# Editing a minibinder against a RelE/StbE family toxin

The target was a putative RelE/StbE family toxin from Rhizobiaceae.

Target sequence: MRVVFSRAARADLLTVGRHILEQNPARALPFMEELRSACMEITDMPHAFVELRLPRLTGVRRRPFGNYLIFYRIEDSTVQVMRILHGARDYARILRRMT

Starting binder sequence: MKKEEFKKIYQELLEAEKKLPPEEQEKAKLYLFAGALAAFVNPDGLKAFTEIKELSKGKSSKEVLEIAREVFKKYNFPESSIEKIVEIFKSLLQ

This is the structural model for those sequences.
């Protein structure tokens, strides 16, 4: 099983990294590696995290990681990371606009 | 490099990025992030990044990652830092 990042998730990951680099550069590389690893580790137990209960949004699960939420979907033998969003954001609205 | 010196340089790069045409800004965001990470890890990081950028013209994503690995090694980046940087960019480039 492999992990694939959507275009939106790659942009999210870059946004997170740039923000941390600006605020605390010593944390940027370690945090980005930890976040990437948390995404990769989803394949160990892909169904372990809570599935969202949103209208017309099926199969999307979320994994907490610090102040962020990793949103992903399981497609065949692939974990597709859809978004990586700060937990304070209105992610339900953001995710529904993707569908 | 000292944290305050790094923040000043990074802010100047962000301002230059904002002046680019919108269609160029997305690629520039990745390059600025890569260069800034390299600069923080190693005093020669900007030189290493500049070399990678020049050698990577017209290359595939796989080739760019291998060029980056070789150049970081040439500039004596710690092997653990090289692997972390390369794996992050592999995820960003897919």
């Amino acid at each position: 099983m492999r992990v694939v990042f959507s275009r939106a998730a790659r942009a999210d990951l870059l946004t997170v990294g740039r923000h941390i680099l600006e605020q605390n550069p010593a944390r940027a590389l370690p945090f980005m590696e930890e976040l990437r690893s948390a995404c990769m580790e989803i394949t160990d137990m892909p169904h372990a995290f809570v599935e969202l209960r949103l209208p017309r949004l099926t199969g999307v699960r979320r994994r907490p990681f610090g102040n962020y939420l990793i949103f992903y979907r399981i497609e065949d033998s692939t974990v597709q990371v859809m978004r990586i969003l700060h937990g304070a954001r209105d992610y339900a609205r953001i995710l529904r606009r993707m569908t | 490099m000292k944290k305050e010196e790094f923040k000043k340089i990074y802010q100047e790069l962000l301002e230059a990025e904002k002046k680019l045409p919108p269609e160029e800004q997305e690629k520039a965001k990745l390059y600025l992030f890569a260069g800034a990470l390299a600069a923080f890890v190693n005093p020669d990081g900007l030189k290493a990044f500049t070399e990678i950028k020049e050698l990577s013209k017209g290359k595939s994503s796989k080739e760019v990652l291998e060029i980056a690995r070789e150049v970081f090694k040439k500039y004596n980046f710690p092997e653990s830092s090289i692997e972390k940087i390369v794996e992050i960019f592999k995820s960003l480039l897919q």

Nothing here was measured: all structures and binding outcomes are computational predictions.

Design 1. The starting binder received K29->Y and S91->F. K29 had rested against target R18, with a backbone hydrogen bond to it, and S91 had touched target F5 and R36. With these edits applied, predicted binding went down sharply. No reliable complex could be modelled, so contacts could not show whether either ring was too bulky. The start remained the running best.

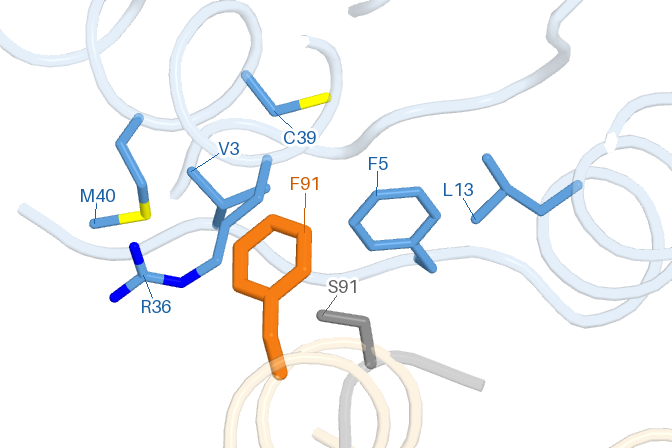
S91->F near target F5, L13 and R36, with the old side chain gray, the new one orange and target residues blue. Dashes in these pictures mark polar contacts in a single prediction; the discussion ignores those that don't recur across predictions.

Design 2. F33->R was paired with S91->A. F33 had lain across target L14, G17, R18, L21 and M32, and S91 beside target F5 and R36. Scoring suggested far poorer binding, and both edits were dropped. The binder's placement was uncertain, but a positive charge probably suited neither this largely hydrophobic patch nor target R18.

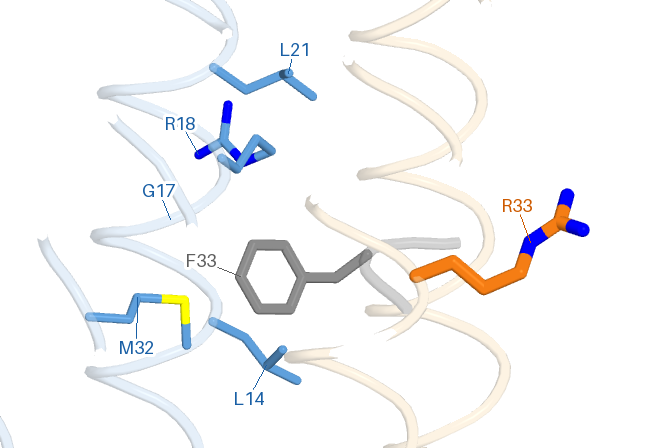
F33->R among target L14, G17, R18, L21 and M32.

Design 3. E87->S and S91->M changed the binder's fifth helix, where both old residues had touched target R36 and S91 also target F5. Set against the running best, this variant was predicted to bind much more strongly and took its place. Both positions kept their partners, and M91 also reached target L13, though binder K29 lost its hydrogen bond. Flexible, nonpolar methionine may have filled space that serine left empty, but either edit could have contributed.

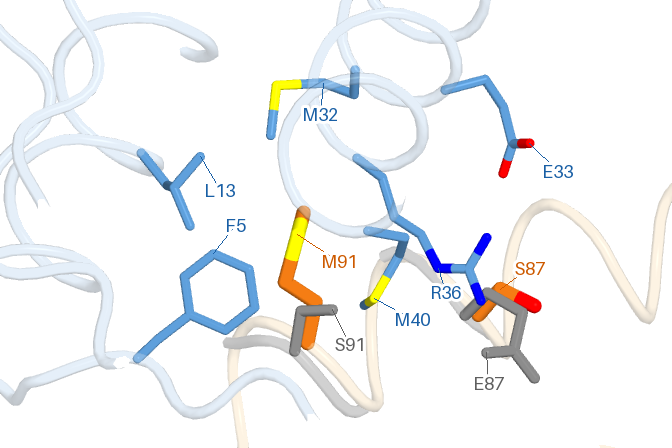
S91->M and E87->S near target F5, L13 and R36.

Design 4. K3->Y came with L30->M. K3, in the first helix, had touched target P25, while L30, in the second, had only grazed target L14. The prediction for the pair: a much worse binder, so neither edit was kept. Y3 still met target P25 and M30 settled against target L14, leaving the loss unexplained by contacts.

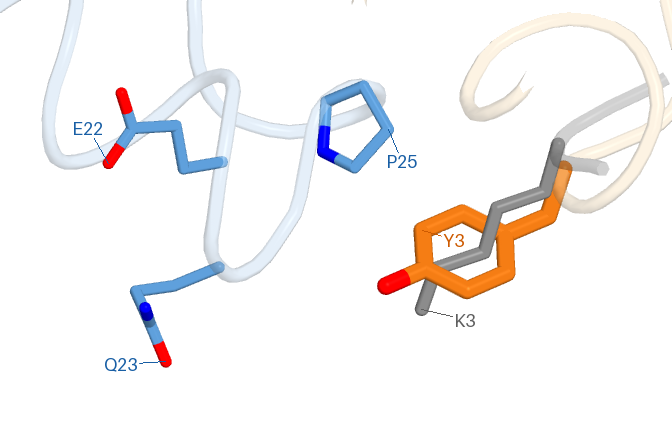
K3->Y near target E22, Q23 and P25.

Design 5. L30->P and L93->I replaced leucines that had just brushed target L14 and R10, respectively. In silico, the pair raised affinity, and it joined the running best. The new residues made equally faint contact, and binder L92 lost a backbone hydrogen bond to target R10. The contacts did not explain the gain, although proline restricts the backbone and might have adjusted the second helix.

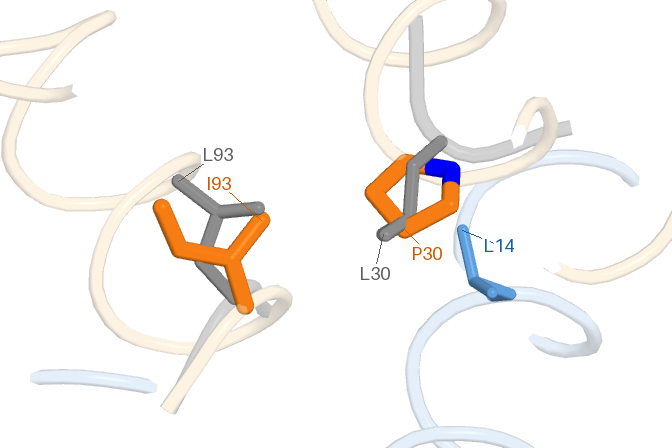
L30->P and L93->I, shown with target L14.

Design 6. I88->F and M91->S altered the fifth helix. I88 had leaned on target M32, and M91 on target F5, L13 and R36. The edits were expected to weaken binding greatly and were set aside. No dependable binding arrangement emerged. A rigid ring may have crowded one spot while serine left its neighbour underfilled.

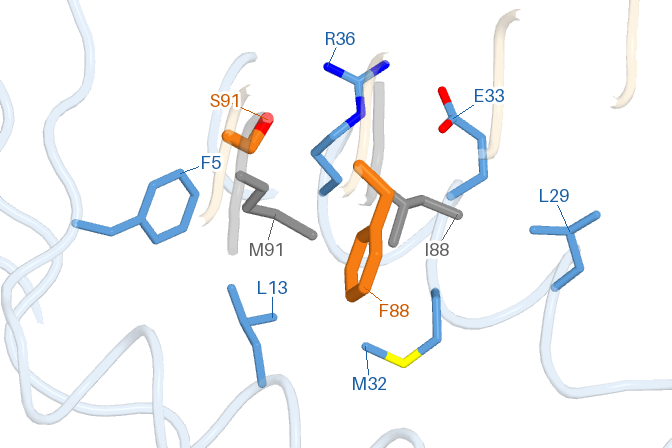
M91->S and I88->F near target F5, L13, M32 and R36.

Design 7. S81->N accompanied K84->R on the same helix. S81 had made no lasting target contact, whereas K84 had touched target E33. With both applied, predicted binding went up, giving a new running best. R84 formed a salt bridge with target E33 and lay against target L29, while binder I88 gained contact with target E33 and R36. The charge pairing plausibly helped. N81 stayed clear of the target, though an indirect contribution remained possible.

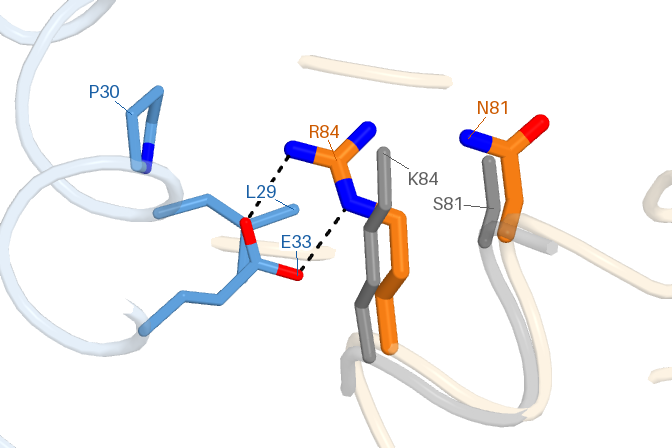
K84->R and S81->N, shown with target L29, P30 and E33.

Design 8. D44->E was combined with M91->S. D44, in the third helix, had no consistent target partner, and M91 had touched target F5, L13 and R36. Scoring suggested poorer binding, so the running best stood. S91 kept target F5 and hydrogen-bonded to target R36 but fell short of target L13. Since E44 also stayed off the interface, the likelier explanation was that a hydrogen bond could not replace methionine's hydrophobic reach.

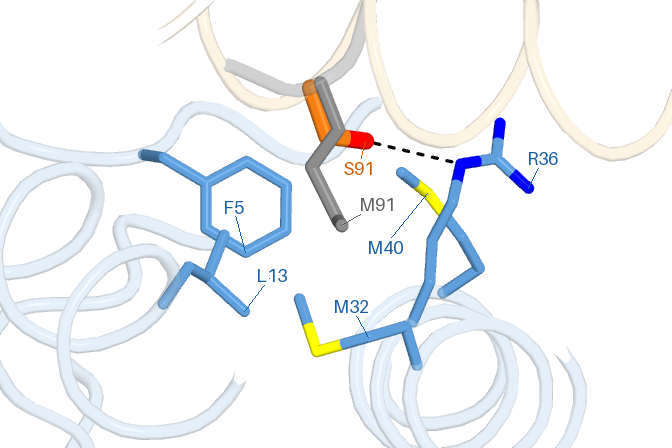
M91->S near target F5, L13 and R36.

Design 9. P30->H and S87->W replaced residues that had touched target L14 and R36, respectively. Against the running best, the variant was a far weaker binder in the model and was discarded. H30 kept target L14, and W87 spread over target F5, L13 and R36, but binder R84 lost its salt bridge. Tryptophan may have crowded a patch already served by binder M91, so that its extra contacts came at a cost.

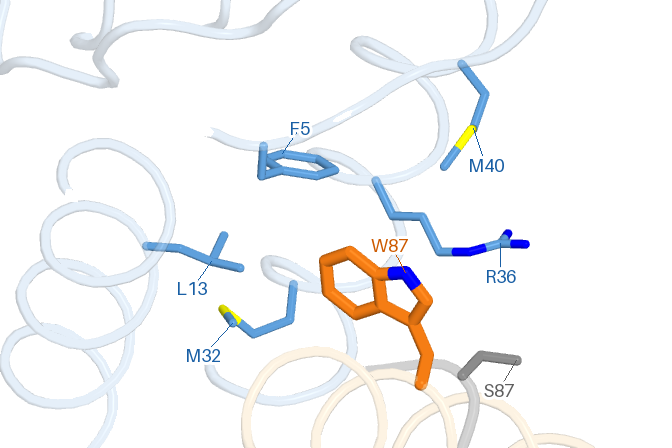
S87->W near target F5, L13, M32 and R36.

Design 10. I9->V and L37->A shortened two side chains. I9 had no regular target contact, while L37, in the second helix, had met target A28 and L29. The computed result: a much worse binder, not carried forward. V9 remained off the interface, A37 reached only target L29, and binder F33 lost target L14 and R18. Trimming the leucine probably loosened this hydrophobic cluster, though valine might also have affected the binder's fold.

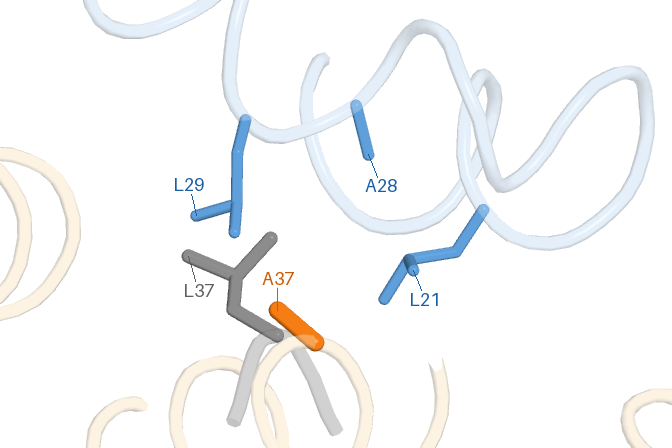
L37->A near target L21, A28 and L29.

Design 11. I88->V was tried with M91->G. I88 had contacted target M32, E33 and R36, and M91 target F5, L13 and R36. In silico, affinity fell steeply, and the running best was unchanged. V88 touched target L29 and M32, while G91 merely skimmed target R10 and L13. The smaller residues likely left hydrophobic surface uncovered, and glycine may also have destabilized the helix.

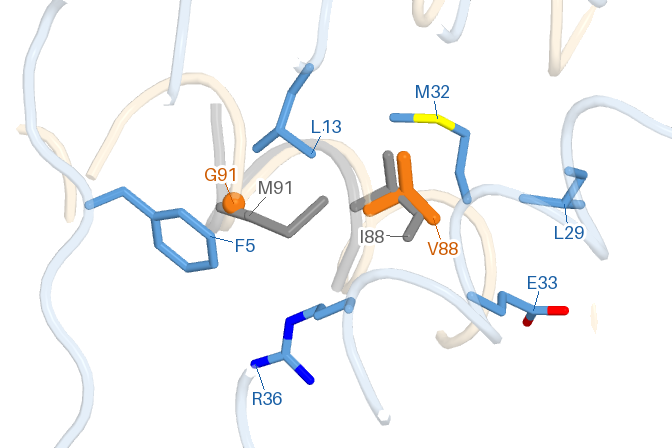
I88->V and M91->G near target F5, L13, L29, M32 and R36.

Design 12. Y10->H came with L92->E. Y10 had rested on target L21 and E22, and L92 on target L13 and L14. The pair was expected to weaken binding severely and was not kept. The model could not place this binder reliably. Burying glutamate against two leucines would be costly, since it gives up water without gaining a charged partner, but histidine may have shared the blame.

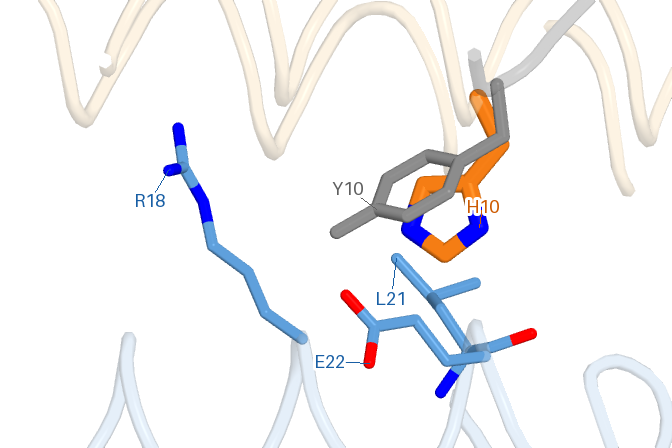
Y10->H, overlaid on the earlier design's pose, near target R18, L21 and E22.

Design 13. K29->E was paired with S87->Y. K29 had sat close to the like charge of target R18, and S87 against target R36. With these applied, predicted binding went down sharply, and both were dropped. E29 touched target L14 and formed a salt bridge with target R18, but binder E17 lost its own bridge to that arginine. One charge pair seemingly just replaced another, while Y87, still beside target R36, may have been too large.

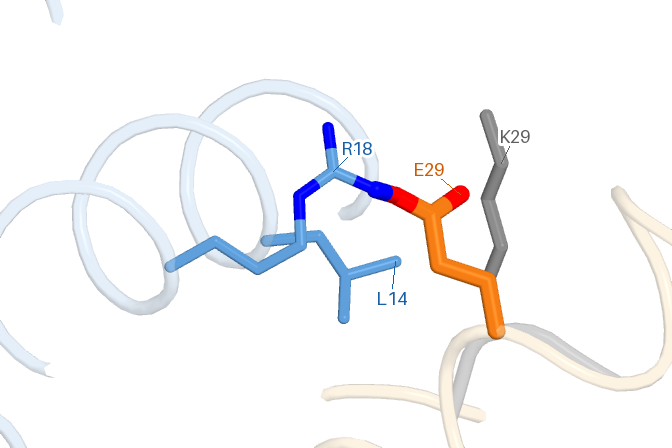
K29->E near target L14 and R18.

Design 14. P30->S and L92->Q changed two residues that had shared target L14, with L92 also touching target L13. Scoring suggested far poorer binding, leaving the running best in place. There was no trustworthy complex to inspect. Glutamine is uncharged, but its polar amide was plausibly still a poor match for the target's leucines; serine's part could not be separated.

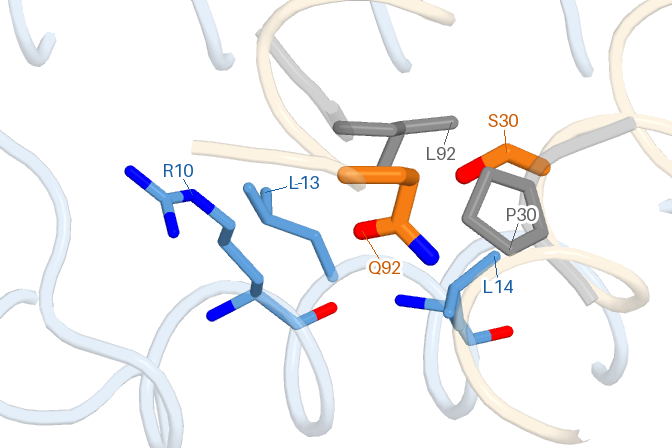
L92->Q and P30->S, overlaid on the earlier design's pose, near target R10, L13 and L14.

Design 15. L37->F and F40->L exchanged side chains along the second helix. L37 had touched target A28 and L29, and F40 target P25 and A26. Compared with the running best, the variant was a weaker predicted binder and was set aside. F37 added target L21 and M32, L40 kept only target P25, and binder I88 lost target E33 and R36. The ring at position 37 may have nudged the fifth helix out of place.

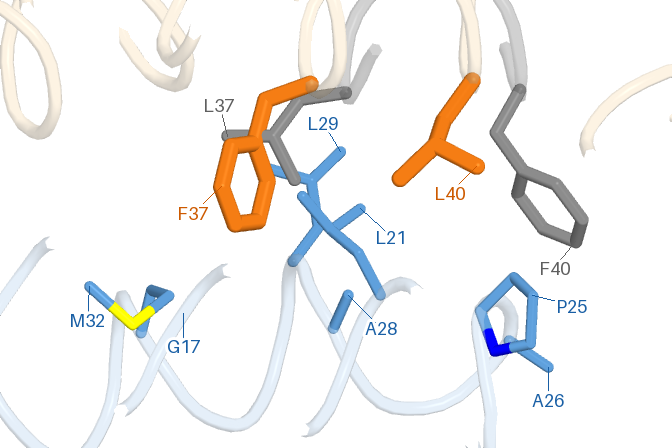
L37->F and F40->L near target L21, P25, A26, A28, L29 and M32.

Design 16. F33->Q accompanied L92->Y. F33 had covered target L14, G17, R18, L21 and M32, and L92 target L13 and L14. The prediction: a far worse binder, and neither edit was retained. No convincing bound structure was obtained. Glutamine lacks phenylalanine's broad nonpolar face, and tyrosine is larger and more polar than leucine, so either could have spoiled the fit.

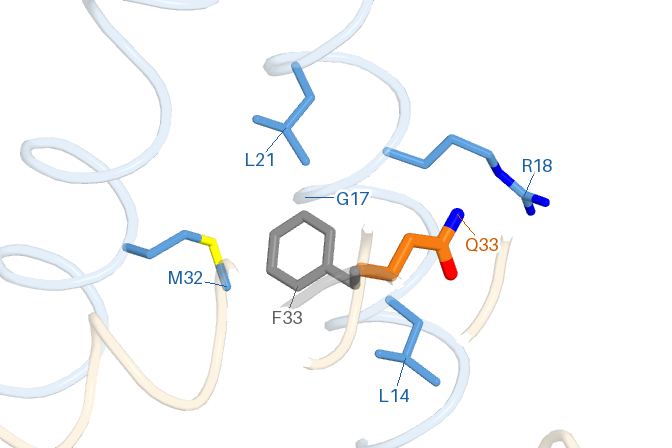
F33->Q among target L14, G17, R18, L21 and M32.

Design 17. F40->Q was combined with R84->K. F40 had touched target P25 and A26, while R84 had met target L29 and formed a salt bridge with target E33. In silico, affinity stayed about the same, and the running best was retained. Q40 still touched target P25, and K84 preserved the bridge. This suggested that position 40 tolerated a polar residue and that either positive side chain could serve at 84, unless opposing effects cancelled.

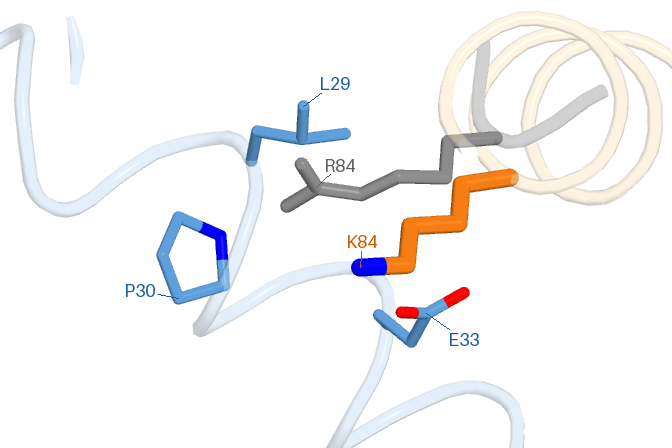
R84->K near target L29, P30 and E33.

Design 18. I88->V and L92->D altered the fifth helix, where I88 had met target M32, E33 and R36, and L92 target L13 and L14. The edits were expected to weaken binding greatly and were discarded. The binding geometry was left unresolved. A short, charged aspartate facing leucines was a likely cause, perhaps compounded by valine's smaller surface.

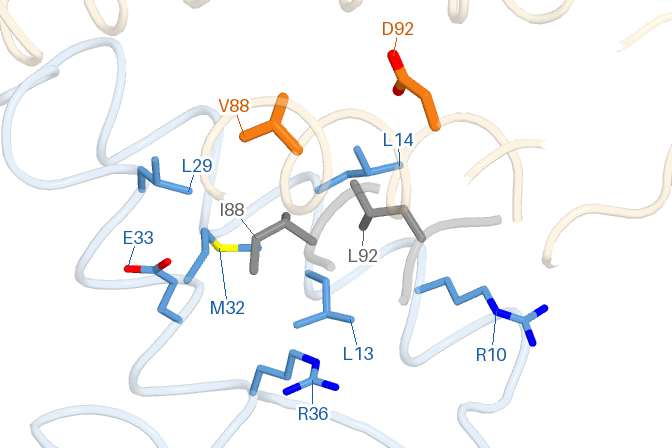
I88->V and L92->D, overlaid on the earlier design's pose, near target L13, L14, M32 and R36.

Design 19. F33->M came with I88->F. F33 had spanned target L14, G17, R18, L21 and M32, and I88 target M32, E33 and R36. With both applied, predicted binding went down steeply, so the running best stood. M33 lost target M32, the only partner that F88 kept. Both new residues were hydrophobic, which suggested that shape mattered as well.

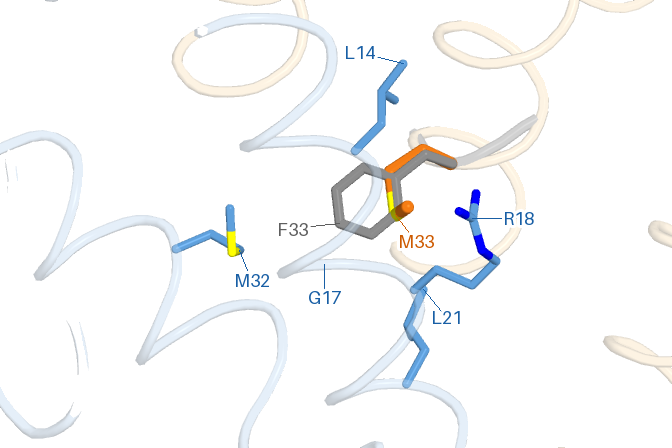
F33->M among target L14, G17, R18, L21 and M32.

The best overall was design 7, which carried L30->P, S81->N, K84->R, E87->S, S91->M and L93->I. Its complex was modelled with confidence, and it was predicted to bind far better than the start.

Final binder sequence: MKKEEFKKIYQELLEAEKKLPPEEQEKAKPYLFAGALAAFVNPDGLKAFTEIKELSKGKSSKEVLEIAREVFKKYNFPESNIERIVSIFKMLIQ

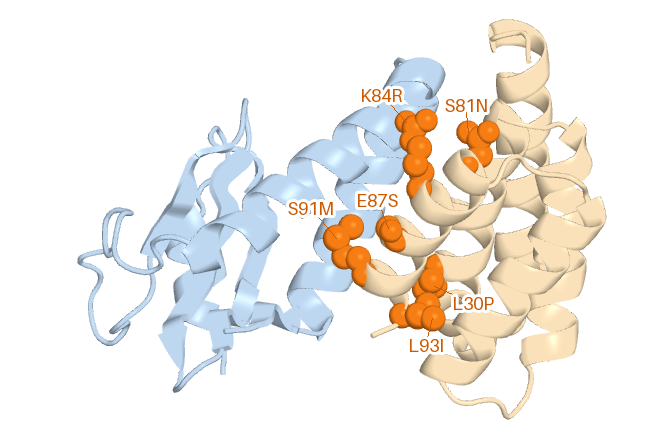
The final complex, with the target pale blue, the binder pale orange and side chains that differ from the start as orange spheres.

Because edits came in pairs, the preferences of single positions remain inferences. The predictions favored a hydrophobic interface built mainly on the binder's second and fifth helices. On the second, they favored phenylalanine at 33, spanning target L14, L21 and M32, and leucine at 37, against target A28 and L29. On the fifth, they favored isoleucine at 88 beside target M32, methionine at 91 reaching target F5 and L13, and leucine at 92 against target L13 and L14.

Around that core, the favored design had a small residue at binder position 87, a positive one at 84 to pair with target E33, and binder E17 paired with target R18. Binder F6 and Y10 covered target L21, while binder position 40 appeared more forgiving. The predictions disfavored designs with polar or charged residues at binder positions 33 or 92, large rings at 87 or 88, or shortened side chains at 37, 88 or 91.